# Substitutions in a minibinder against a bacteriophage Mu GpT domain-containing protein

The target was a bacteriophage Mu GpT domain-containing protein from Pseudomonadota.

Target sequence: MIVNKGTLTALGTGFKTHFQSGLGMHEPMYRPFVTEVTSTTSKEEYGWLGKMPRMREWIGDRVLHGLAVHGYTIRNRKFELSVEVSRDDIEDDNLGVYSPMFQEMGESTAAHPNELVFGLIKGGLTTKCYDGQYYFDTDHPVIGSDGATGSQSNLQTGAGAPWYLMALNRAIKPVLFQKRRDYQFRALTDLDSERVFMTDTFVYGTDARLNVGFSLWQLAYASKGDLDATNFNAAYAAMMGRTGDHGRPLGIMPTHLVVPPSLREAAQEIVGVERLANGATNPNKGLVQVVVVPWLV

Starting binder sequence: RTFDKFRFGVSHFDEPDPDSDGLREVLRASVDVSVPGEPDVTLSAEVASPDGDVVIDFPFEIGGHHFRIRFRIHD

Modelled complex:
């Protein structure tokens, strides 16, 4: 093949098509857990709270004022994945291998948000959210119905692998997915560039400018206790009983039991089985959907 | 040319930082490529990010091709 600006552009279009095919091959697991938020700067100081009027109603003026004074920001990160294509492979028309390679690049790119979102959730015991507490913590500040400062917990401490109960049926999700620039296919094919001259290779890849952060802690509960019916029902009751400042009921309904692979069987024994081991009808059957997440290991 | 397997991927995640009570960023990347009649190429690397700038770079040859796959995270 003759190597010139026109042929490199046509080739890049073909590679992009394979990338997009791979990008769209599977429905990603992370989507039910996130609310997408657009960013126009390198960081947003409580920008996502200001863009979500119903969240303002939920968290109240006390928290909004605290955010104005102390800030809560998510800084964009740049992510890049690229491959080199040799000029000789193009000149020799030896390109059949690149189709599956760009498809795999697309699949890897589609999987990356799962890593970000579930990595954030896994780190929620040590990552702060909007109220200055860790996202999963025992002492989130709440003003009681008597006007006194109290707290609410969304964490059961323990020594076990963490498992989670989440409310995913609201517009605001536990995770905010901040996007300044979504994944896009790019090429470095300028024949006059020093890089191409010196290396005799072209670069094709994808990049994005984005990050993840926590939203409302009230939407999730983490436990490091044993995954059994007692601890499950305690977590469920804690979430259903959540109130905002001054005792305002929030009406939170847990919808998903989110577990690492090691806890799949235990989760099914609580909400999946028709009958308990003693033969009794399972009162928790179908109460929430089990989600087994490979990235929580 | 026919590949029996052509897989590569990247994962980015946080893990407990041994030097603090916080988290550290980790980039994990792998390549797994097979062609009939040649040895497999299996490459992996894991790099922790103290400053948030991480590069993993895999040059390899298989099936008569030169490949170079690069993964990067930065500010």
């Amino acid at each position: 093949m003759i190597v010139n600006k026109g042929t490199l552009t046509a080739l890049g279009t073909g590679f992009k098509t394979h990338f997009q095919s791979g990008l769209g091959m599977h429905e990603p697991m992370y989507r039910p857990f996130v609310t997408e938020v657009t960013s126009t700067t390198s960081k947003e100081e409580y920008g996502w709270l200001g863009k979500m009027p119903r969240m303002r109603e939920w968290i109240g003026d006390r928290v909004l004022h605290g955010l104005a004074v102390h800030g809560y920001t998510i800084r964009n990160r740049k992510f890049e994945l690229s491959v080199e294509v040799s000029r000789d492979d193009i000149e020799d028309d030896n390109l059949g291998v690149y189709s599956p390679m760009f498809q795999e690049m697309g699949e890897s790119t589609a999987a990356h948000p799962n890593e970000l979102v579930f990595g954030l959730i896994k780190g929620g015991l040590t990552t702060k959210c909007y109220d200055g507490q860790y996202y999963f913590d025992t002492d989130h500040p709440v003003i009681g119905s008597d006007g006194a400062t109290g707290s609410q917990s969304n964490l059961q401490t323990g020594a076990g692998a963490p498992w989670y109960l989440m409310a995913l049926n609201r517009a605001i999700k536990p995770v905010l997915f901040q996007k300044r620039r979504d994944y896009q296919f790019r090429a470095l094919t300028d024949l006059d560039s020093e890089r191409v001259f010196m290396t005799d290779t072209f670069v094709y890849g994808t990049d994005a400018r984005l990050n993840v952060g926590f939203s409302l802690w009230q939407l999730a509960y983490a436990s490091k206790g044993d995954l059994d019916a007692t601890n499950f029902n305690a977590a469920y009751a804690a979430m259903m009983g959540r109130t905002g400042d001054h005792g305002r009921p929030l009406g939170i309904m847990p919808t998903h039991l989110v577990v690492p692979p090691s806890l799949r069987e235990a989760a099914q024994e609580i909400v999946g089985v028709e009958r308990l081991a003693n033969g009794a009808t399972n009162p928790n059957k179908g109460l929430v959907q089990v989600v087994v997440v490979p990235w929580l290991v | 040319r026919t590949f029996d397997k052509f897989r590569f991927g990247v994962s980015h995640f946080d893990e407990p930082d041994p030097d603090s009570d916080g988290l550290r960023e980790v980039l994990r990347a792998s390549v797994d490529v097979s062609v009939p009649g040649e040895p497999d190429v299996t490459l992996s690397a894991e790099v922790a990010s103290p400053d948030g700038d991480v590069v993993i770079d895999f040059p390899f040859e298989i099936g008569g091709h030169h490949f170079r796959i690069r993964f990067r995270i930065h500010d």

All structures and binding effects reported here were computed rather than measured.

## Step 1: histidine 12 to tyrosine

His12, in the binder's first strand, lay against target Phe79 and Leu116. Introducing tyrosine left predicted affinity about the same, and the starting sequence remained the working design. Tyr12 kept only the Leu116 contact, suggesting that another ring could serve here without reaching Phe79.

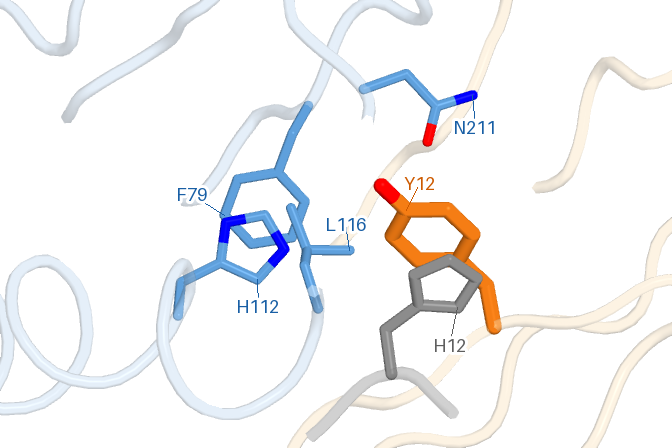
Histidine 12 (gray) to tyrosine (orange), with target Phe79, His112, Leu116 and Asn211 in blue. The close-ups each come from a single predicted structure, whose polar contacts are dashed; the text goes by what most predictions agree on, which may be fewer bonds.

## Step 2: aspartate 75 to glycine

The binder's last residue, Asp75, formed a salt bridge with target Arg77. With glycine, modelled binding was essentially unaffected, and the substitution was not kept. Gly75 only grazed Arg77, while binder Asp14 and Leu23 reached target Lys122. The terminal bridge was apparently dispensable or compensated.

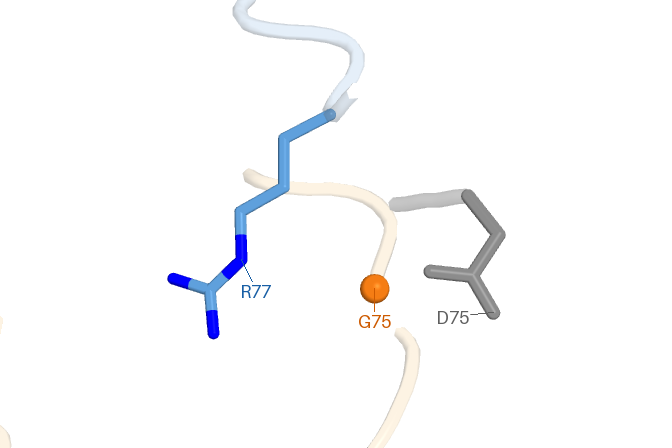
Aspartate 75 to glycine, beside target Arg77.

## Step 3: phenylalanine 8 to arginine

Phe8, in the binder's first strand, contacted target Leu81, Met101, Glu104 and Met105. Carrying arginine, the binder was greatly impaired in predicted binding, and Phe8 stayed. The variant could not be placed reliably on the target, plausibly because this largely nonpolar patch disfavored a buried charge.

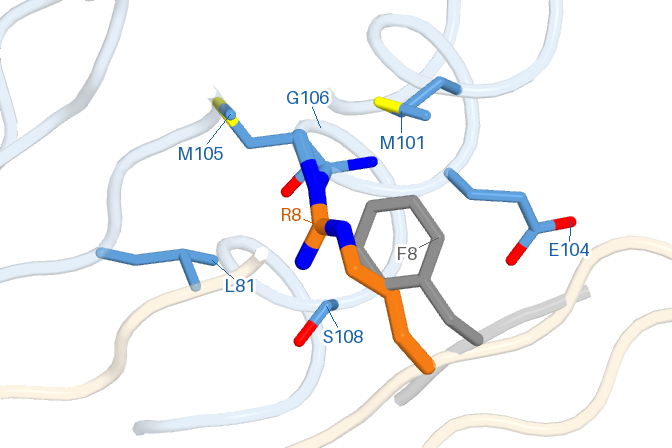
Phenylalanine 8 to arginine, among target Leu81, Met101, Glu104 and Met105.

## Step 4: phenylalanine 71 to glutamate

Phe71, in the binder's fifth strand, rested on target Leu81. The glutamate mutant was expected to bind far less avidly than the working design and was dropped. No dependable bound structure emerged. Stripping water from a carboxylate beside leucine was probably costly.

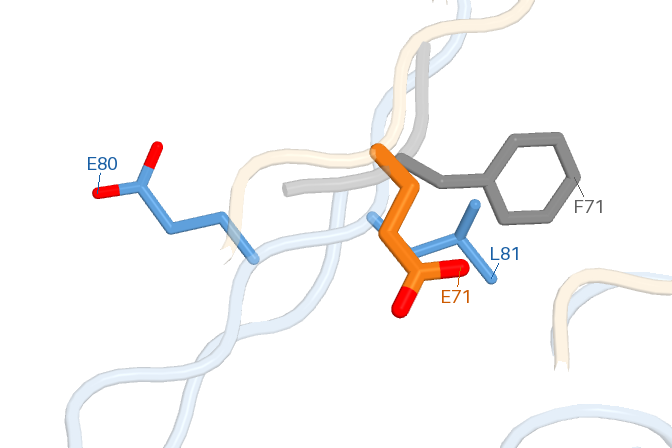
Phenylalanine 71 to glutamate, near target Glu80 and Leu81.

## Step 5: histidine 12 to valine

Binder His12 touched target Phe79 and Leu116. Introducing valine lowered predicted affinity, so histidine remained. Val12 touched both residues too, leaving the decline without a clear explanation, although the tyrosine result suggested that a ring suited this position better than a short, branched side chain.

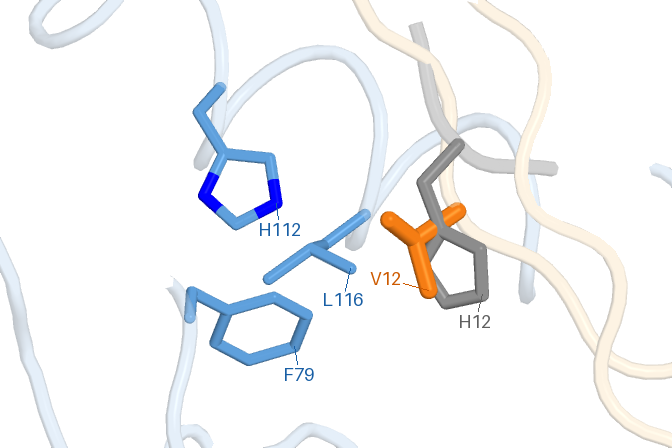
Histidine 12 to valine, with target Phe79, His112 and Leu116.

## Step 6: glutamate 25 to leucine

Glu25, in the binder's second strand, formed a salt bridge with target Arg77. Leucine gave greatly improved modelled binding and entered the working design.

Leu25 packed against Arg77, which now formed a salt bridge with binder Asp14. Binder His12 lost target Phe79 but gained a hydrogen bond to target His112. Leucine may have covered the arginine's hydrocarbon stem while aspartate satisfied its charge.

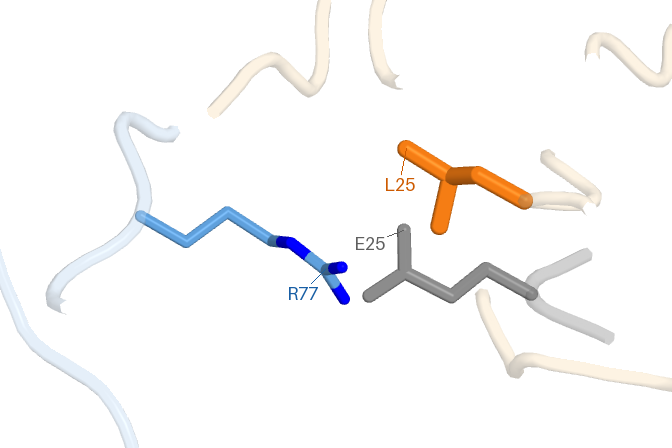
Glutamate 25 to leucine, beside target Arg77.

## Step 7: aspartate 14 to glutamine

Asp14, in the binder's first strand, held the new salt bridge to target Arg77. Carrying glutamine, the binder was impaired in predicted binding, and aspartate was retained. Neutral Gln14 scarcely reached Arg77, suggesting that the charge pairing mattered alongside binder Leu25.

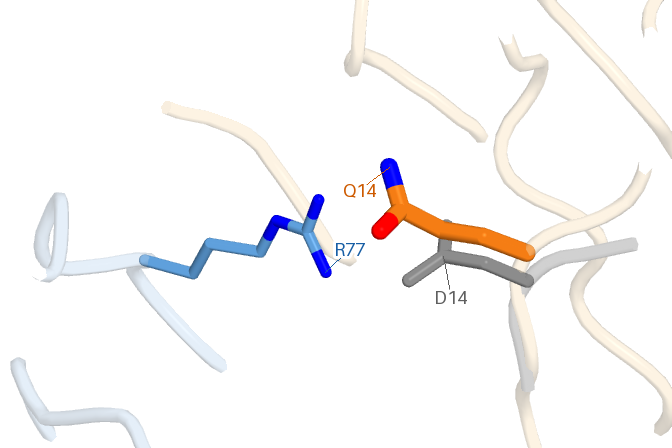
Aspartate 14 to glutamine, near target Arg77.

## Step 8: phenylalanine 6 to valine and threonine 42 to asparagine

Binder Phe6, in the first strand, touched target Val97, Met101 and Glu104, while binder Thr42, in the third, had no persistent target contact. The double mutant was expected to bind more avidly and became the working design.

Val6 exchanged Val97 for target Pro100, and Asn42 stayed off the interface. Binder Phe3 gained target Pro100 and Met101, and binder Phe60 also reached Met101. The smaller valine may have let these rings approach, but neither substitution was tested alone.

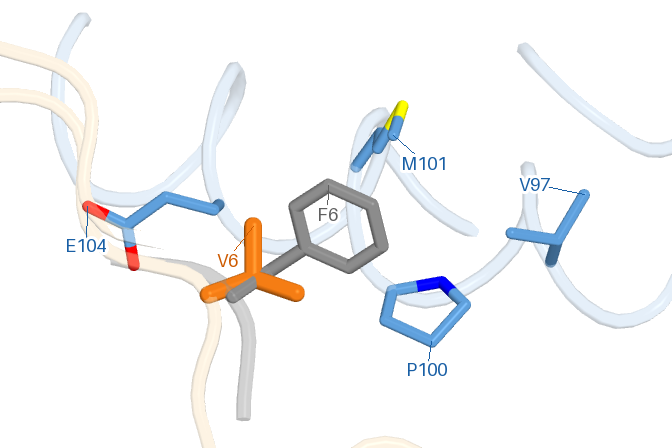
Phenylalanine 6 to valine, with target Val97, Pro100, Met101 and Glu104.

## Step 9: phenylalanine 8 to arginine and arginine 70 to tyrosine

Binder Phe8 lay against target Met101, Glu104 and Met105, and binder Arg70 paired backbones with target Ser82. Introducing both substitutions sharply lowered predicted affinity, and neither was kept.

Arg8 hydrogen-bonded to the Met101 backbone, while Tyr70 preserved the pairing and added contacts with Ser82. Given step 3, arginine at position 8 was the likelier cause; the tyrosine's own effect remained unknown.

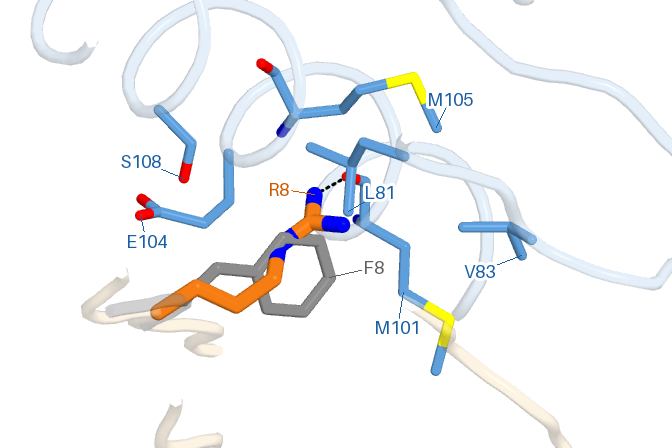
Phenylalanine 8 to arginine, among target Leu81, Val83, Met101, Glu104 and Met105.

## Step 10: isoleucine 69 to histidine

Ile69, in the binder's fifth strand, sat against target Val83. Histidine gave poorer modelled binding and was set aside. His69 touched target Val83 and Met101, but its polar ring probably suited these nonpolar neighbors less well than isoleucine did.

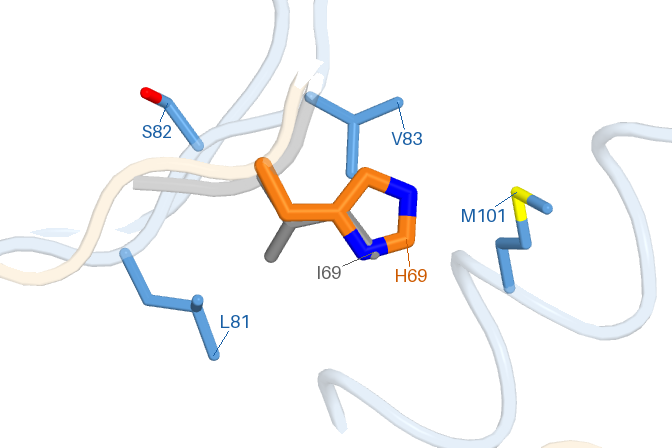
Isoleucine 69 to histidine, near target Leu81, Ser82, Val83 and Met101.

## Step 11: valine 6 to glutamate and phenylalanine 71 to arginine

Binder Val6 contacted target Pro100, Met101 and Glu104, and binder Phe71 met target Leu81. Carrying both substitutions, the binder was severely impaired in predicted binding, and the pair was discarded. Its placement on the target was uncertain. Both substitutions put charge at nonpolar contacts, and either could have been responsible.

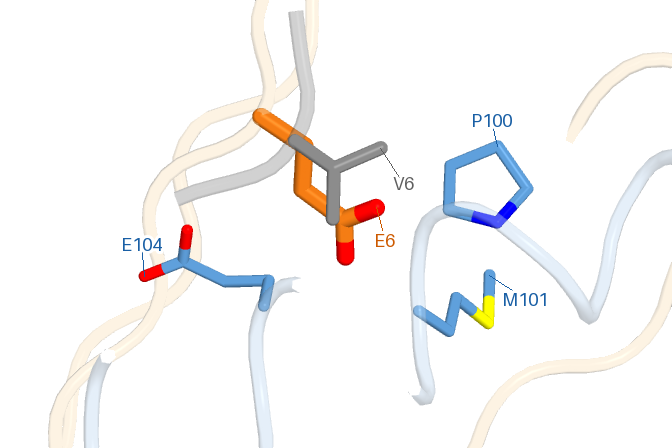
Valine 6 to glutamate, overlaid on the earlier design's pose, with target Pro100, Met101 and Glu104.

## Step 12: valine 35 to methionine

Val35, in a binder loop, made no lasting contact with the target. The methionine mutant was expected to bind more avidly and became the working design. Met35 just brushed target Val97. Its longer side chain may have extended the nonpolar interface, though so faint a contact did not fully explain the gain.

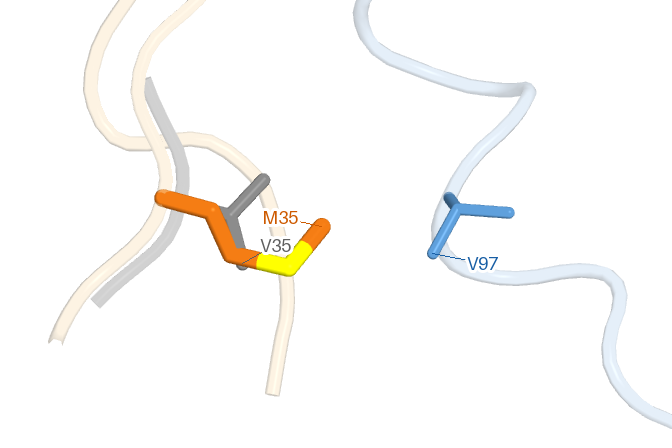
Valine 35 to methionine, near target Val97.

## Step 13: valine 6 to lysine and aspartate 75 to glutamine

Binder Val6 touched target Pro100, Met101 and Glu104, while binder Asp75 bridged to target Arg77. Introducing the pair lowered predicted affinity, and the working design stood.

Lys6 gained a salt bridge to target Glu107 but lost Met101, and Gln75 merely skimmed Arg77 and its neighbors. Since Asp75 had been dispensable earlier, lost packing at position 6 was a plausible cause, though not an isolated one.

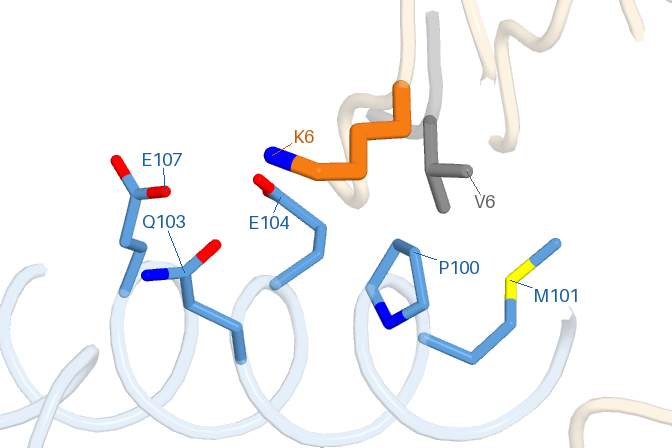
Valine 6 to lysine, with target Pro100, Met101, Gln103, Glu104 and Glu107.

## Step 14: phenylalanine 71 to valine

Binder Phe71 rested on target Leu81. With valine, modelled binding was largely unaffected, and phenylalanine stayed. Val71 made only glancing contact with target Glu80 and Leu81, suggesting that nonpolar character mattered more here than close packing.

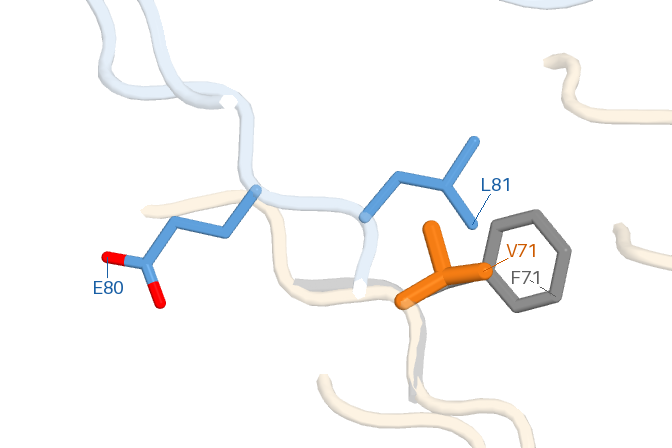
Phenylalanine 71 to valine, beside target Glu80 and Leu81.

## Step 15: phenylalanine 71 to tryptophan

Tryptophan next replaced binder Phe71 against target Leu81. Carrying it, the binder was about unchanged in predicted binding, and it was not adopted. Trp71 reached target Phe79 as well as Leu81, while binder Phe8 lost Leu81, so the extra bulk perhaps only redistributed packing.

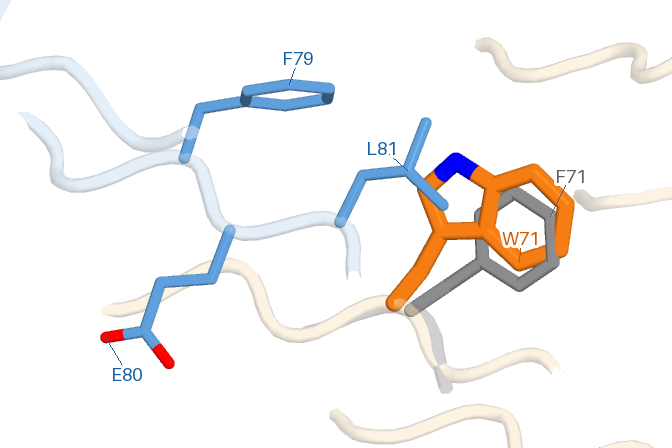
Phenylalanine 71 to tryptophan, with target Phe79, Glu80 and Leu81.

## Step 16: phenylalanine 8 to leucine and isoleucine 69 to tryptophan

Binder Phe8 contacted target Leu81, Glu104 and Met105, and binder Ile69 touched target Val83 and Met101. The double mutant was expected to bind less avidly and was not kept.

Leu8 gave up Leu81 and Met105, which Trp69 took over. Binder Val6 lost target Met101, and binder Val10 lost target Phe79. Relocating the aromatic bulk may have disturbed neighboring packing, but the two effects could not be separated.

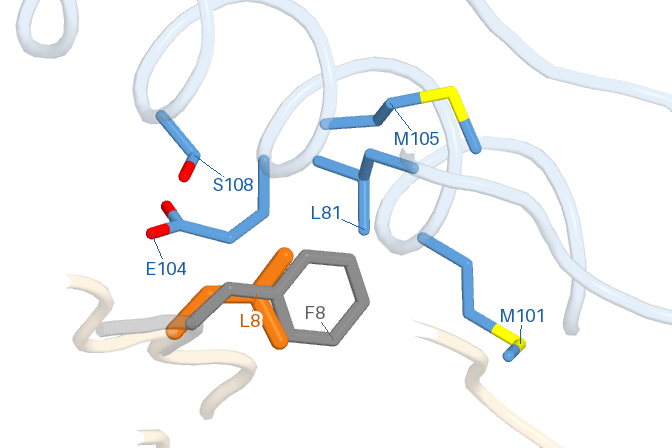
Phenylalanine 8 to leucine, among target Leu81, Met101, Glu104, Met105 and Ser108.

## The final design

The best design combined glutamate 25 to leucine, phenylalanine 6 to valine, threonine 42 to asparagine and valine 35 to methionine. It was predicted to bind far better than the starting sequence, through a confidently modelled interface.

Final binder sequence: RTFDKVRFGVSHFDEPDPDSDGLRLVLRASVDVSMPGEPDVNLSAEVASPDGDVVIDFPFEIGGHHFRIRFRIHD

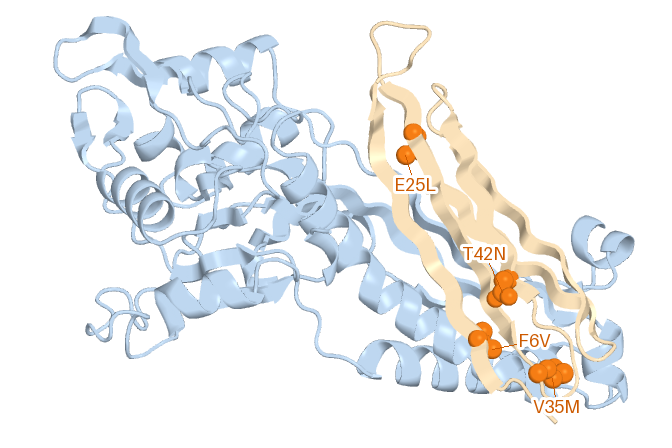
The final complex, with the target pale blue, the binder pale orange and the substituted side chains as orange spheres.

## What the predictions favored

The modelled interface rested on backbone pairing between binder positions 68, 70, 72 and 74 and target Glu84, Ser82, Glu80 and Lys78. Beside this strand, the predictions favored nonpolar cover for target Leu81, Val83, Val97, Met101 and Met105. In the binder, that meant phenylalanine at 8, isoleucine at 69, methionine at 35 and valine at 6, the last assessed only with Asn42. Position 71 accepted small or large nonpolar side chains, and position 12 preferred a ring to valine.

Target Arg77 was best served by leucine at binder position 25 together with aspartate at 14. The predictions argued against neutralizing that aspartate, placing a polar ring at 69, or introducing charge at 8 or 71. Charge at 6 also appeared unfavorable, though only in paired substitutions.